The target is the CRISPR system Cms protein Csm2 from Epsilonproteobacteria.

Target sequence: MIVLNLKEDKELLNETAKEWAEKIKRTKKTQVRNFYDKVLELEEKIKKEDFDDVLPFIKMLNSKVAYAVNRRVASREFQEMIESCIKQIDTKEKFNTFKLFFEAVIGFYKGE

Starting minibinder sequence: QLKGETEEEILERFLELLQRELERAERELEEKAERNGGKRSEEEEREEADEVFDEVFNRVFERIWQEYQ

In silico complex, binder last:
Amino acid sequence: MIVLNLKEDKELLNETAKEWAEKIKRTKKTQVRNFYDKVLELEEKIKKEDFDDVLPFIKMLNSKVAYAVNRRVASREFQEMIESCIKQIDTKEKFNTFKLFFEAVIGFYKGE
Amino acid sequence: QLKGETEEEILERFLELLQRELERAERELEEKAERNGGKRSEEEEREEADEVFDEVFNRVFERIWQEYQ
Repeated sequence: MIVLNLKEDKELLNETAKEWAEKIKRTKKTQVRNFYDKVLELEEKIKKEDFDDVLPFIKMLNSKVAYAVNRRVASREFQEMIESCIKQIDTKEKFNTFKLFFEAVIGFYKGE
Repeated sequence: QLKGETEEEILERFLELLQRELERAERELEEKAERNGGKRSEEEEREEADEVFDEVFNRVFERIWQEYQ
């Protein structure tokens, strides 16, 4: 599955990201961008605040994706990707790795 | 901790407020669609609903953030 550790998955930013870009292809491009914009906002909060104070807000991405799937603007595969990553994020380093992975996925992503 | 809230308490407050605000927004969109009587395509209505959802999510997100700073 997704492992947010570059030492454990040396292909995280390459083949793993490419595979997930294909898996999430049914999710609307605007939703993928909307999620990424929120990730950038959270990154800024992590830079200014204590990570533990931001962590619940990072987990709110799980709610965002669940509602997007319910509205059929995001696929189940996108929800799986987001939820799998968020459950691993317990440090600033893991969040940064998640951001890099998401950027790599977007780089391969063609979208609808 | 800013207000002594746990992660679980913060998430619970967020979800309660989000659900409430989304239900309100959905009712307002339904009332607007009834007033407009088919003047807009289904795609236009869907796009507006998507924008409203994103706006409501961001508003509730920021409100909870400000309360816990």

All structures and binding effects here are a model's predictions, plausible but not measured.

## Round 1: L22Y/Y68L

In the starting binder, L22 on helix 1 rests against target Y67, while Y68 on helix 2 has no steady partner. L22Y/Y68L is predicted to bind better and becomes the current lead. Y22 still meets Y67, and L68 now reaches target F57. Either the pairing of rings or the added nonpolar contact could explain the gain.

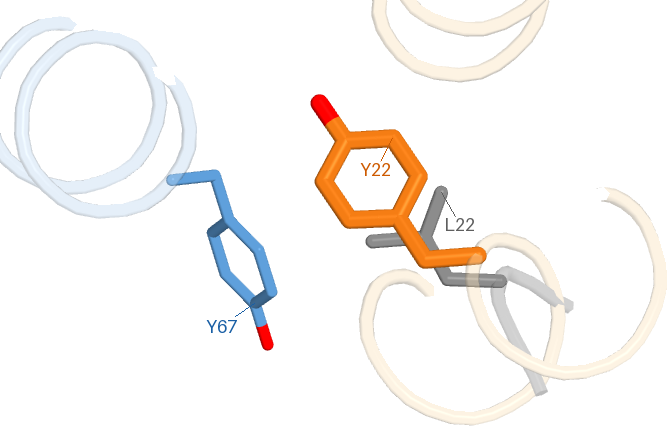
L22Y beside target Y67, with the old side chain gray, the new one orange and the target blue. These views use one predicted model apiece and draw its polar contacts as dashes; the description keeps to bonds found in a majority of the models.

## Round 2: L17I/E51R

Neither L17 on helix 1 nor E51 on helix 2 steadily touches the target. Predicted binding is essentially unchanged, and the swaps are not kept. Both new residues also stay out of the interface.

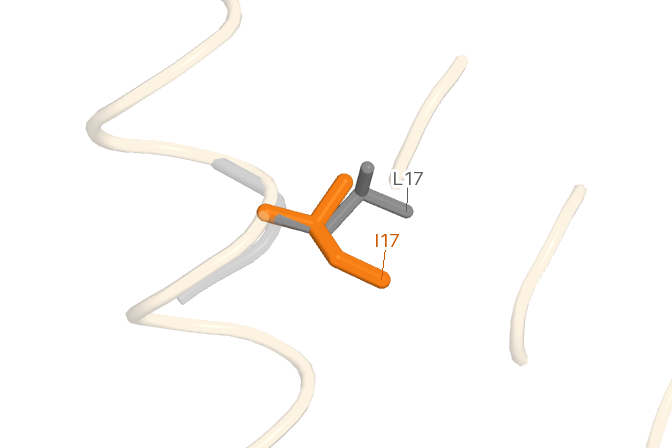
L17I, with no target residue close enough to draw.

## Round 3: E7L/A49S

Binder E7 lies against target P56 and forms a salt bridge with K59, while binder A49 grazes target R71. The pair is predicted to impair binding. L7 adds contact with target L55 but cannot pair with the lysine's charge. Since S49 remains marginal, the lost bridge is the likelier cause.

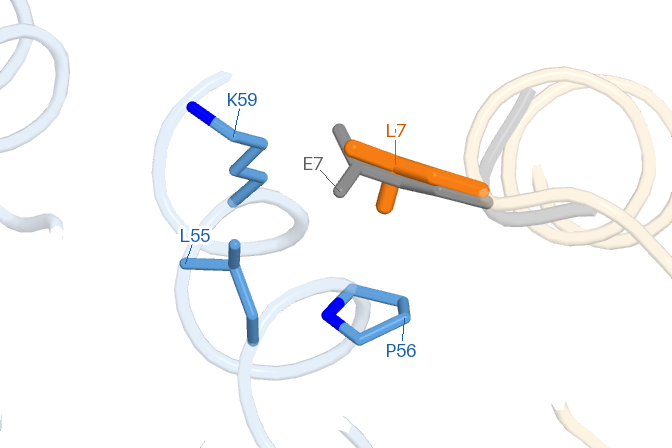
E7L with target L55, P56 and K59.

## Round 4: F53L/D54N/I64L/L68Y

Along helix 2, F53 touches target R71, D54 touches target N34 and bridges to K64, and I64 and L68 meet target F57. This variant is predicted to bind worse. All those partners remain, and L53 adds target Y67, but N54 trades the salt bridge for a hydrogen bond. Reversing the earlier swap at 68 may contribute, though no cause is isolated.

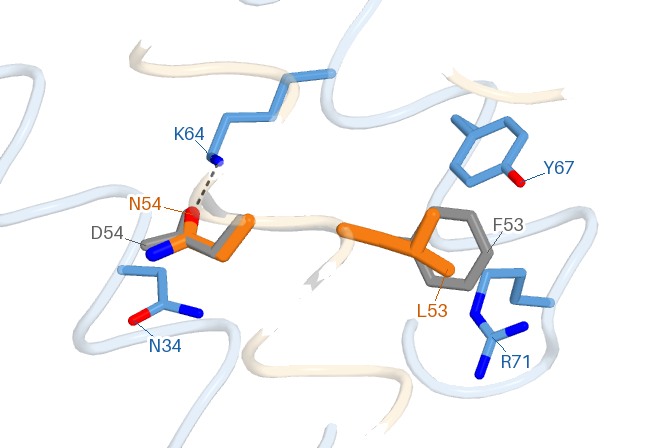
D54N and F53L with target N34, K64, Y67 and R71.

## Round 5: Q19E/F61Y

Binder Q19 only brushes target Y67, whereas F61 nestles among target K38, L42, K45, F57 and M60. Binding is predicted to worsen. Y61 loses L42 and K45, suggesting that its hydroxyl fits poorly among nonpolar side chains and the hydrocarbon stems of lysines. E19 stays peripheral.

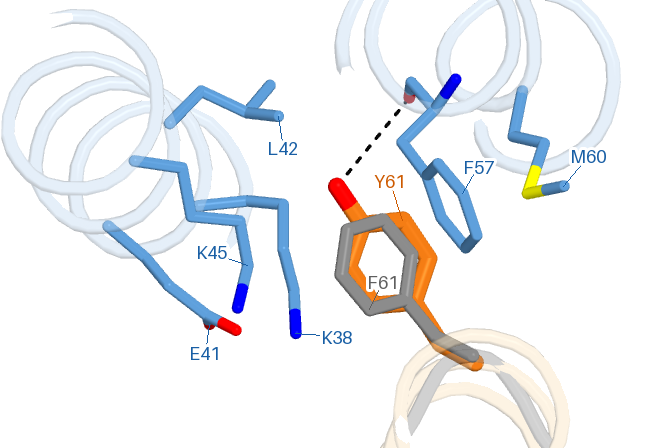
F61Y with target K38, E41, L42, K45, F57 and M60.

## Round 6: S41T/E55R

S41 in the binder's loop and E55 on helix 2 lack lasting target contacts. The swaps make little predicted difference, so the current lead stands. T41 and R55 find no partners either.

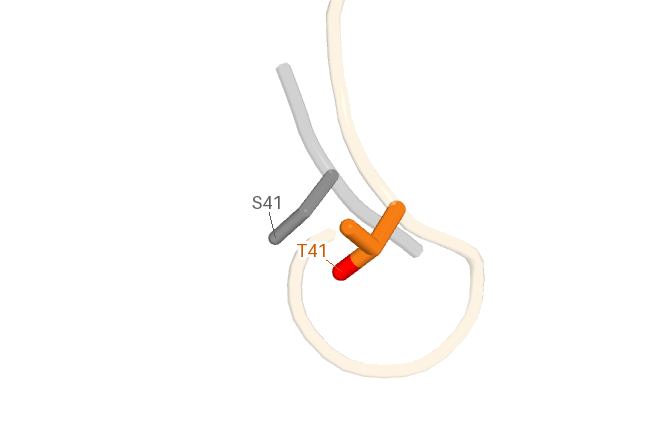
S41T, with no target residue in drawing range.

## Round 7: F57W/L68A

The binder's F57 sits against target K38, M60 and K64, and its L68 against the target's own F57. The variant is predicted to bind about as well and is not adopted. W57 retains those neighbors and hydrogen-bonds to target S63, while A68 still reaches target F57. A larger ring seems tolerated, although the swaps could offset each other.

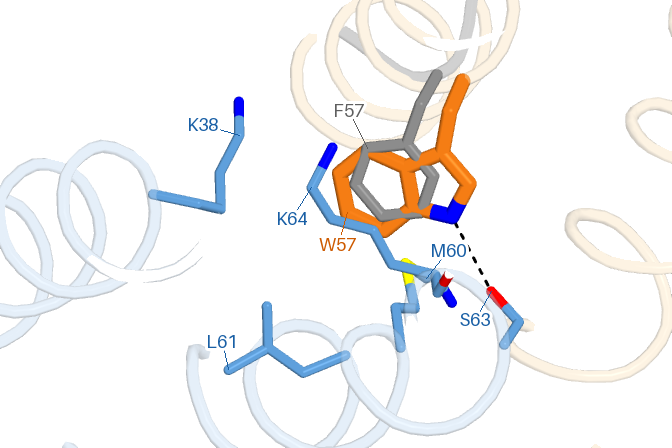
F57W with target K38, M60, L61, S63 and K64.

## Round 8: F57G/E62T

These swaps replace the binder ring lying against target K38, M60 and K64, along with E62, which sits near the like-charged target E41. The design is predicted to bind far worse. It cannot be placed reliably on the target, so its contacts are unknown. Glycine probably both empties the ring's site and destabilizes the helix.

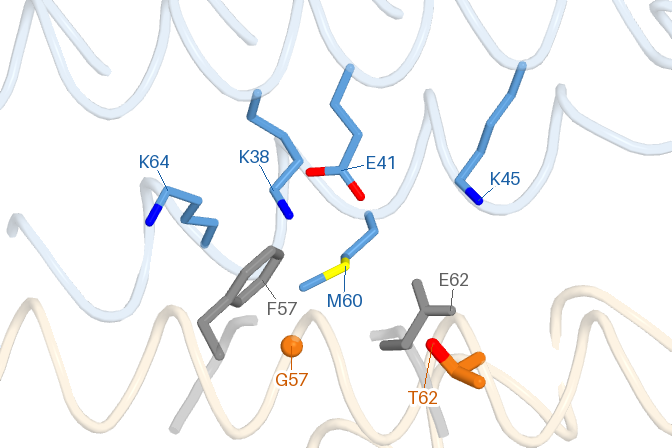
F57G and E62T with target K38, E41, K45, M60 and K64.

## Round 9: L18Y/F57D

Binder L18 leans on target Y67, and binder F57 covers target M60 between K38 and K64. The swaps are predicted to impair binding severely, and no dependable bound arrangement emerges. Despite the nearby positive charges, a short carboxylate seems a poor substitute for a broad nonpolar ring, though L18Y may share the blame.

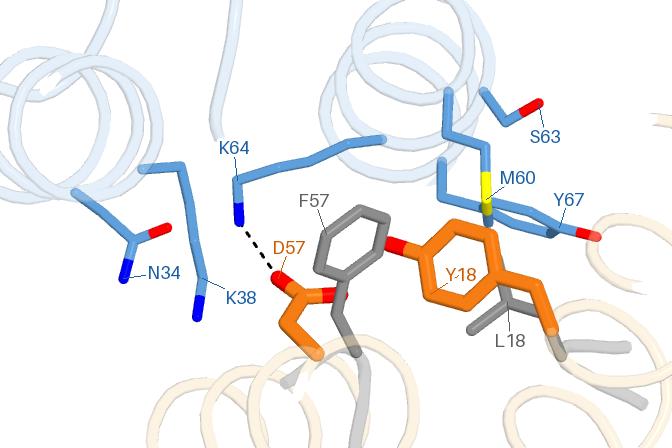
F57D and L18Y with target N34, K38, M60, S63, K64 and Y67.

## Round 10: Y22M/F57Q

Here binder Y22, against target Y67, changes together with binder F57, against target K38, M60 and K64. Much worse binding is predicted. M22 keeps its neighbor, but Q57 offers only a hydrogen bond to K64, and binder D54 loses its bridge to that lysine. A polar contact apparently cannot repay the lost aromatic packing.

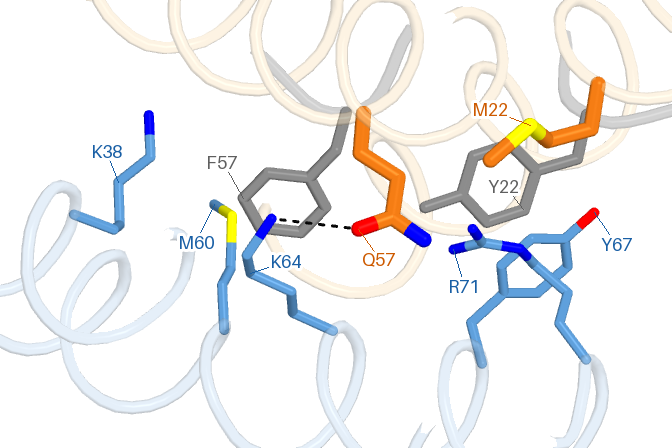
F57Q and Y22M with target K38, M60, K64, Y67 and R71.

## Round 11: L11Y/R46L/D54E/F61L

In the current lead, L11 touches target K59 and M60, R46 lies near the like-charged target K28, D54 engages target N34 and K64, and F61 fills the pocket beside target L42. The combination is predicted to bind far worse. L61 retains only target F57, and Y11 exchanges K59 for a hydrogen bond to target S63. E54 keeps its bridge and L46 removes a repulsion, so the underfilled pocket and bulkier Y11 are the main suspects.

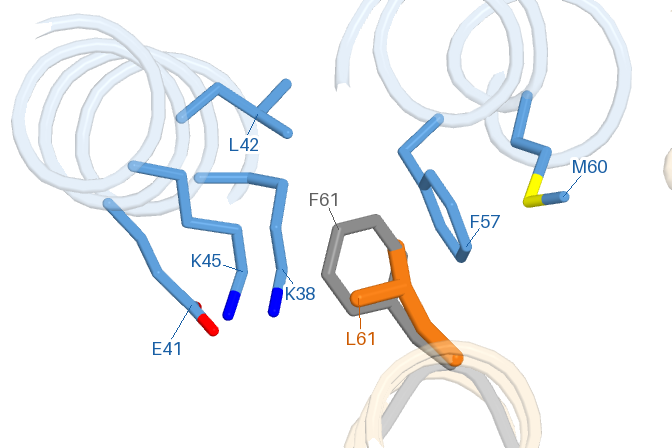
F61L with target K38, E41, L42, K45, F57 and M60.

## Round 12: E7F/L15F/L18M/Q69N

Binder E7 bridges to target K59 and L18 rests on target Y67, while L15 and Q69 skim target S63 and E49, respectively. These swaps are predicted to impair binding greatly. F7 gains target L55 but forfeits the bridge, as leucine did, and M18 nearly loses Y67. Both losses plausibly contribute.

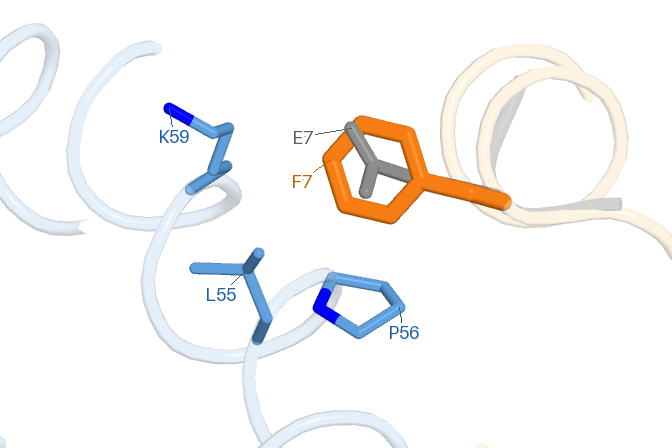
E7F with target L55, P56 and K59.

## Round 13: L15R/E34R/R46E/D54N

On helix 1, L15 grazes target S63 and E34 has no steady partner. On helix 2, R46 sits near target K28, and D54 meets target N34 and K64. The variant is predicted to bind better and becomes the current lead, carrying all its swaps forward.

E46 turns a repulsion into a salt bridge with K28, an attractive explanation, although it is not tested alone. N54 keeps N34 and hydrogen-bonds to K64, while R15 and R34 gain no contacts. Elsewhere, binder Q19 now hydrogen-bonds to target Y67, and binder L11 reaches target P56.

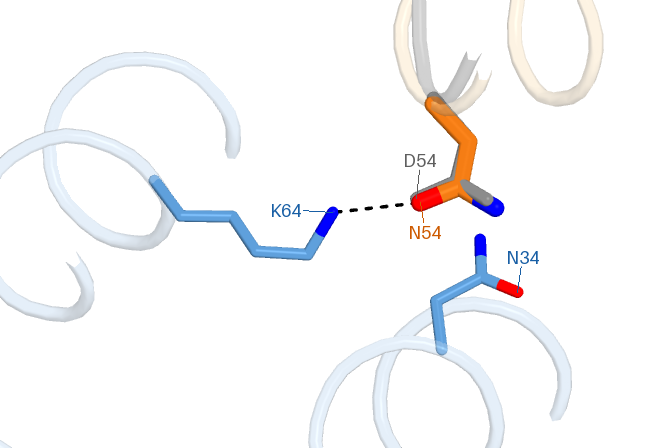
D54N with target N34 and K64.

## Round 14: F14W/F61L

Binder F14 and F61 share target M60, with F61 also touching target K38, L42, K45 and F57. The pair is predicted to bind worse. W14 spreads onto target P56 and F57, but L61 loses K38, L42 and K45. Leucine is probably too small for this pocket.

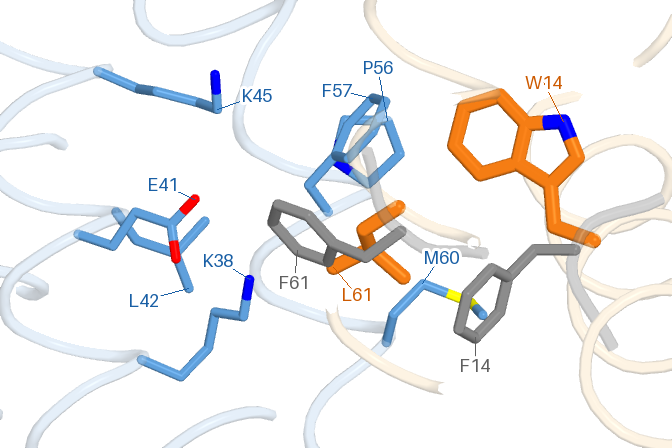
F61L and F14W with target K38, E41, L42, K45, P56, F57 and M60.

## Round 15: L11Y/Q19K/F57L/F61E

Binder L11, F57 and F61 surround target M60, and Q19 hydrogen-bonds to target Y67. The prediction is for far worse binding. E61 bridges to target K38 but approaches the negative E41, and neither it nor L57 reaches M60. K19 loses Y67, and Y11 loses target P56. The new charge pair seems unable to compensate for a depleted hydrophobic core.

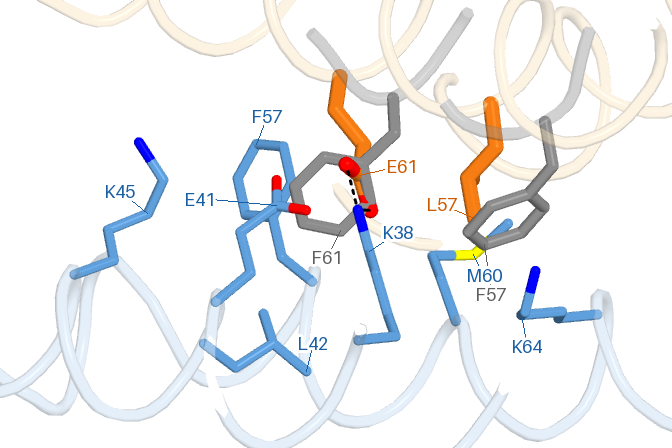
F61E and F57L with target K38, E41, L42, K45, F57, M60 and K64.

## Round 16: L2V/D50S

Near the binder's tip, L2 touches target D53. On helix 2, D50 bridges to target K28 and R71 and hydrogen-bonds to T30. Predicted binding holds roughly level, and the current lead stays. V2 loses contact and S50 bonds to target Q31 instead, but binder E46 picks up R71, perhaps covering for the missing aspartate.

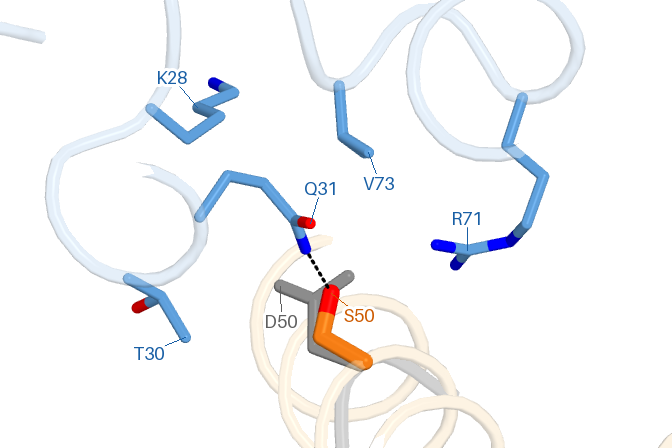
D50S with target K28, T30, Q31, R71 and V73.

## Round 17: L11Y/E46D/F53V/E62S

Binder L11 lies against target P56, K59 and M60, while E46, F53 and E62 neighbor target K28, R71 and E41, respectively. Together the swaps are predicted to impair binding sharply. The shorter D46 loses the K28 bridge, and Y11 gives up P56. These losses may outweigh V53's added contacts with target Y67 and A68 and the removal of repulsion at 62.

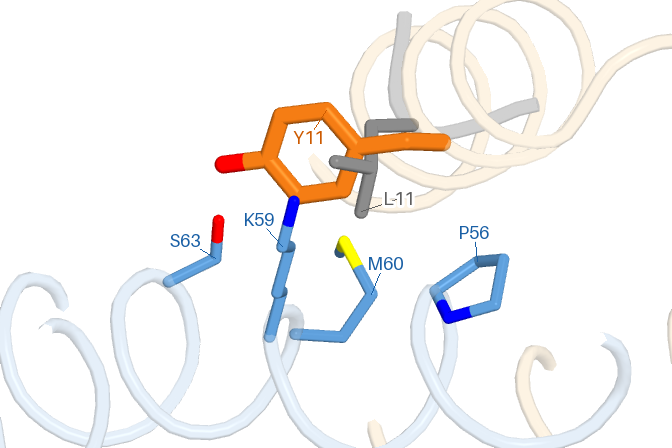
L11Y with target P56, K59, M60 and S63.

## Round 18: L18H/Y22R/N54S/F61Y

Binder L18 and Y22 rest on target Y67, N54 engages target N34 and K64, and F61 occupies the pocket by target L42. This design is predicted to bind much worse. H18 and R22 still meet Y67 but are more polar, S54 switches to target Q31, and Y61 loses target L42, K45 and M60. The damage is probably spread across these sites.

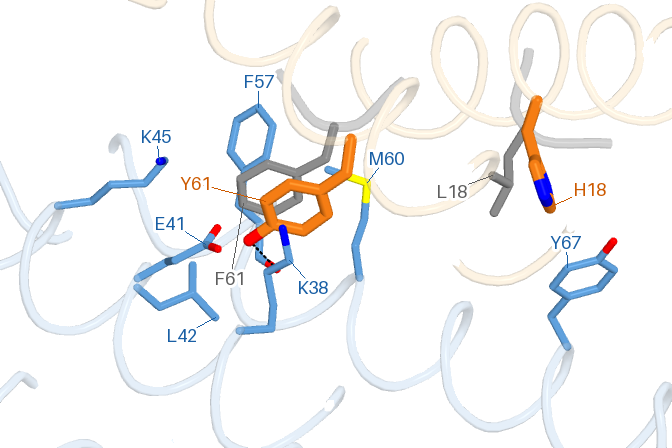
F61Y and L18H with target K38, E41, L42, K45, F57, M60 and Y67.

## What the target wants

The best design overall comes from round 13 and differs from the start by L15R/L22Y/E34R/R46E/D54N/Y68L. It is predicted to bind better than the starting binder, through a confidently modelled interface.

Final sequence: QLKGETEEEILERFRELLQREYERAERELEEKARRNGGKRSEEEEEEEADEVFNEVFNRVFERIWQELQ

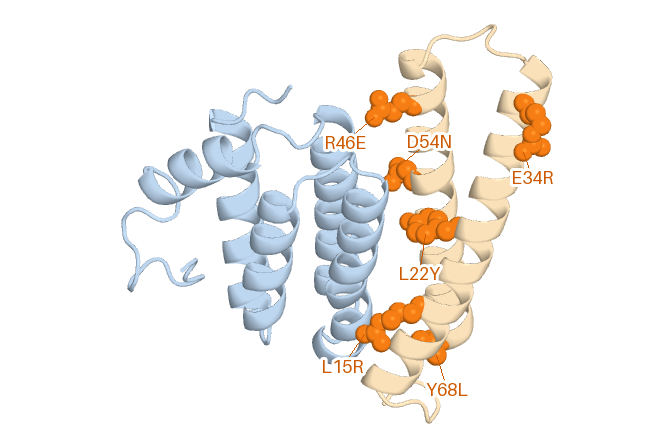
The final complex, with the target pale blue, the binder pale orange and the changed side chains as orange spheres.

The predictions favor an aromatic core at binder positions 57 and 61, covering target M60 and the nearby lysine stems. Position 57 takes phenylalanine or apparently tryptophan, while 61 does best with phenylalanine. Binder L11, F14, I64, W65 and L68 extend this nonpolar surface across target P56, F57 and M60, and binder L18, Q19 and Y22 gather around target Y67.

At the edges, the predictions favor glutamates at binder positions 7 and 46, paired with target K59 and K28, and asparagine or aspartate at 54, facing target K64. Because the swaps come in groups, these individual preferences remain inferences. They argue against small or nonaromatic residues at 57, leucine, tyrosine or glutamate at 61, tyrosine at 11, and hydrophobic replacements for E7.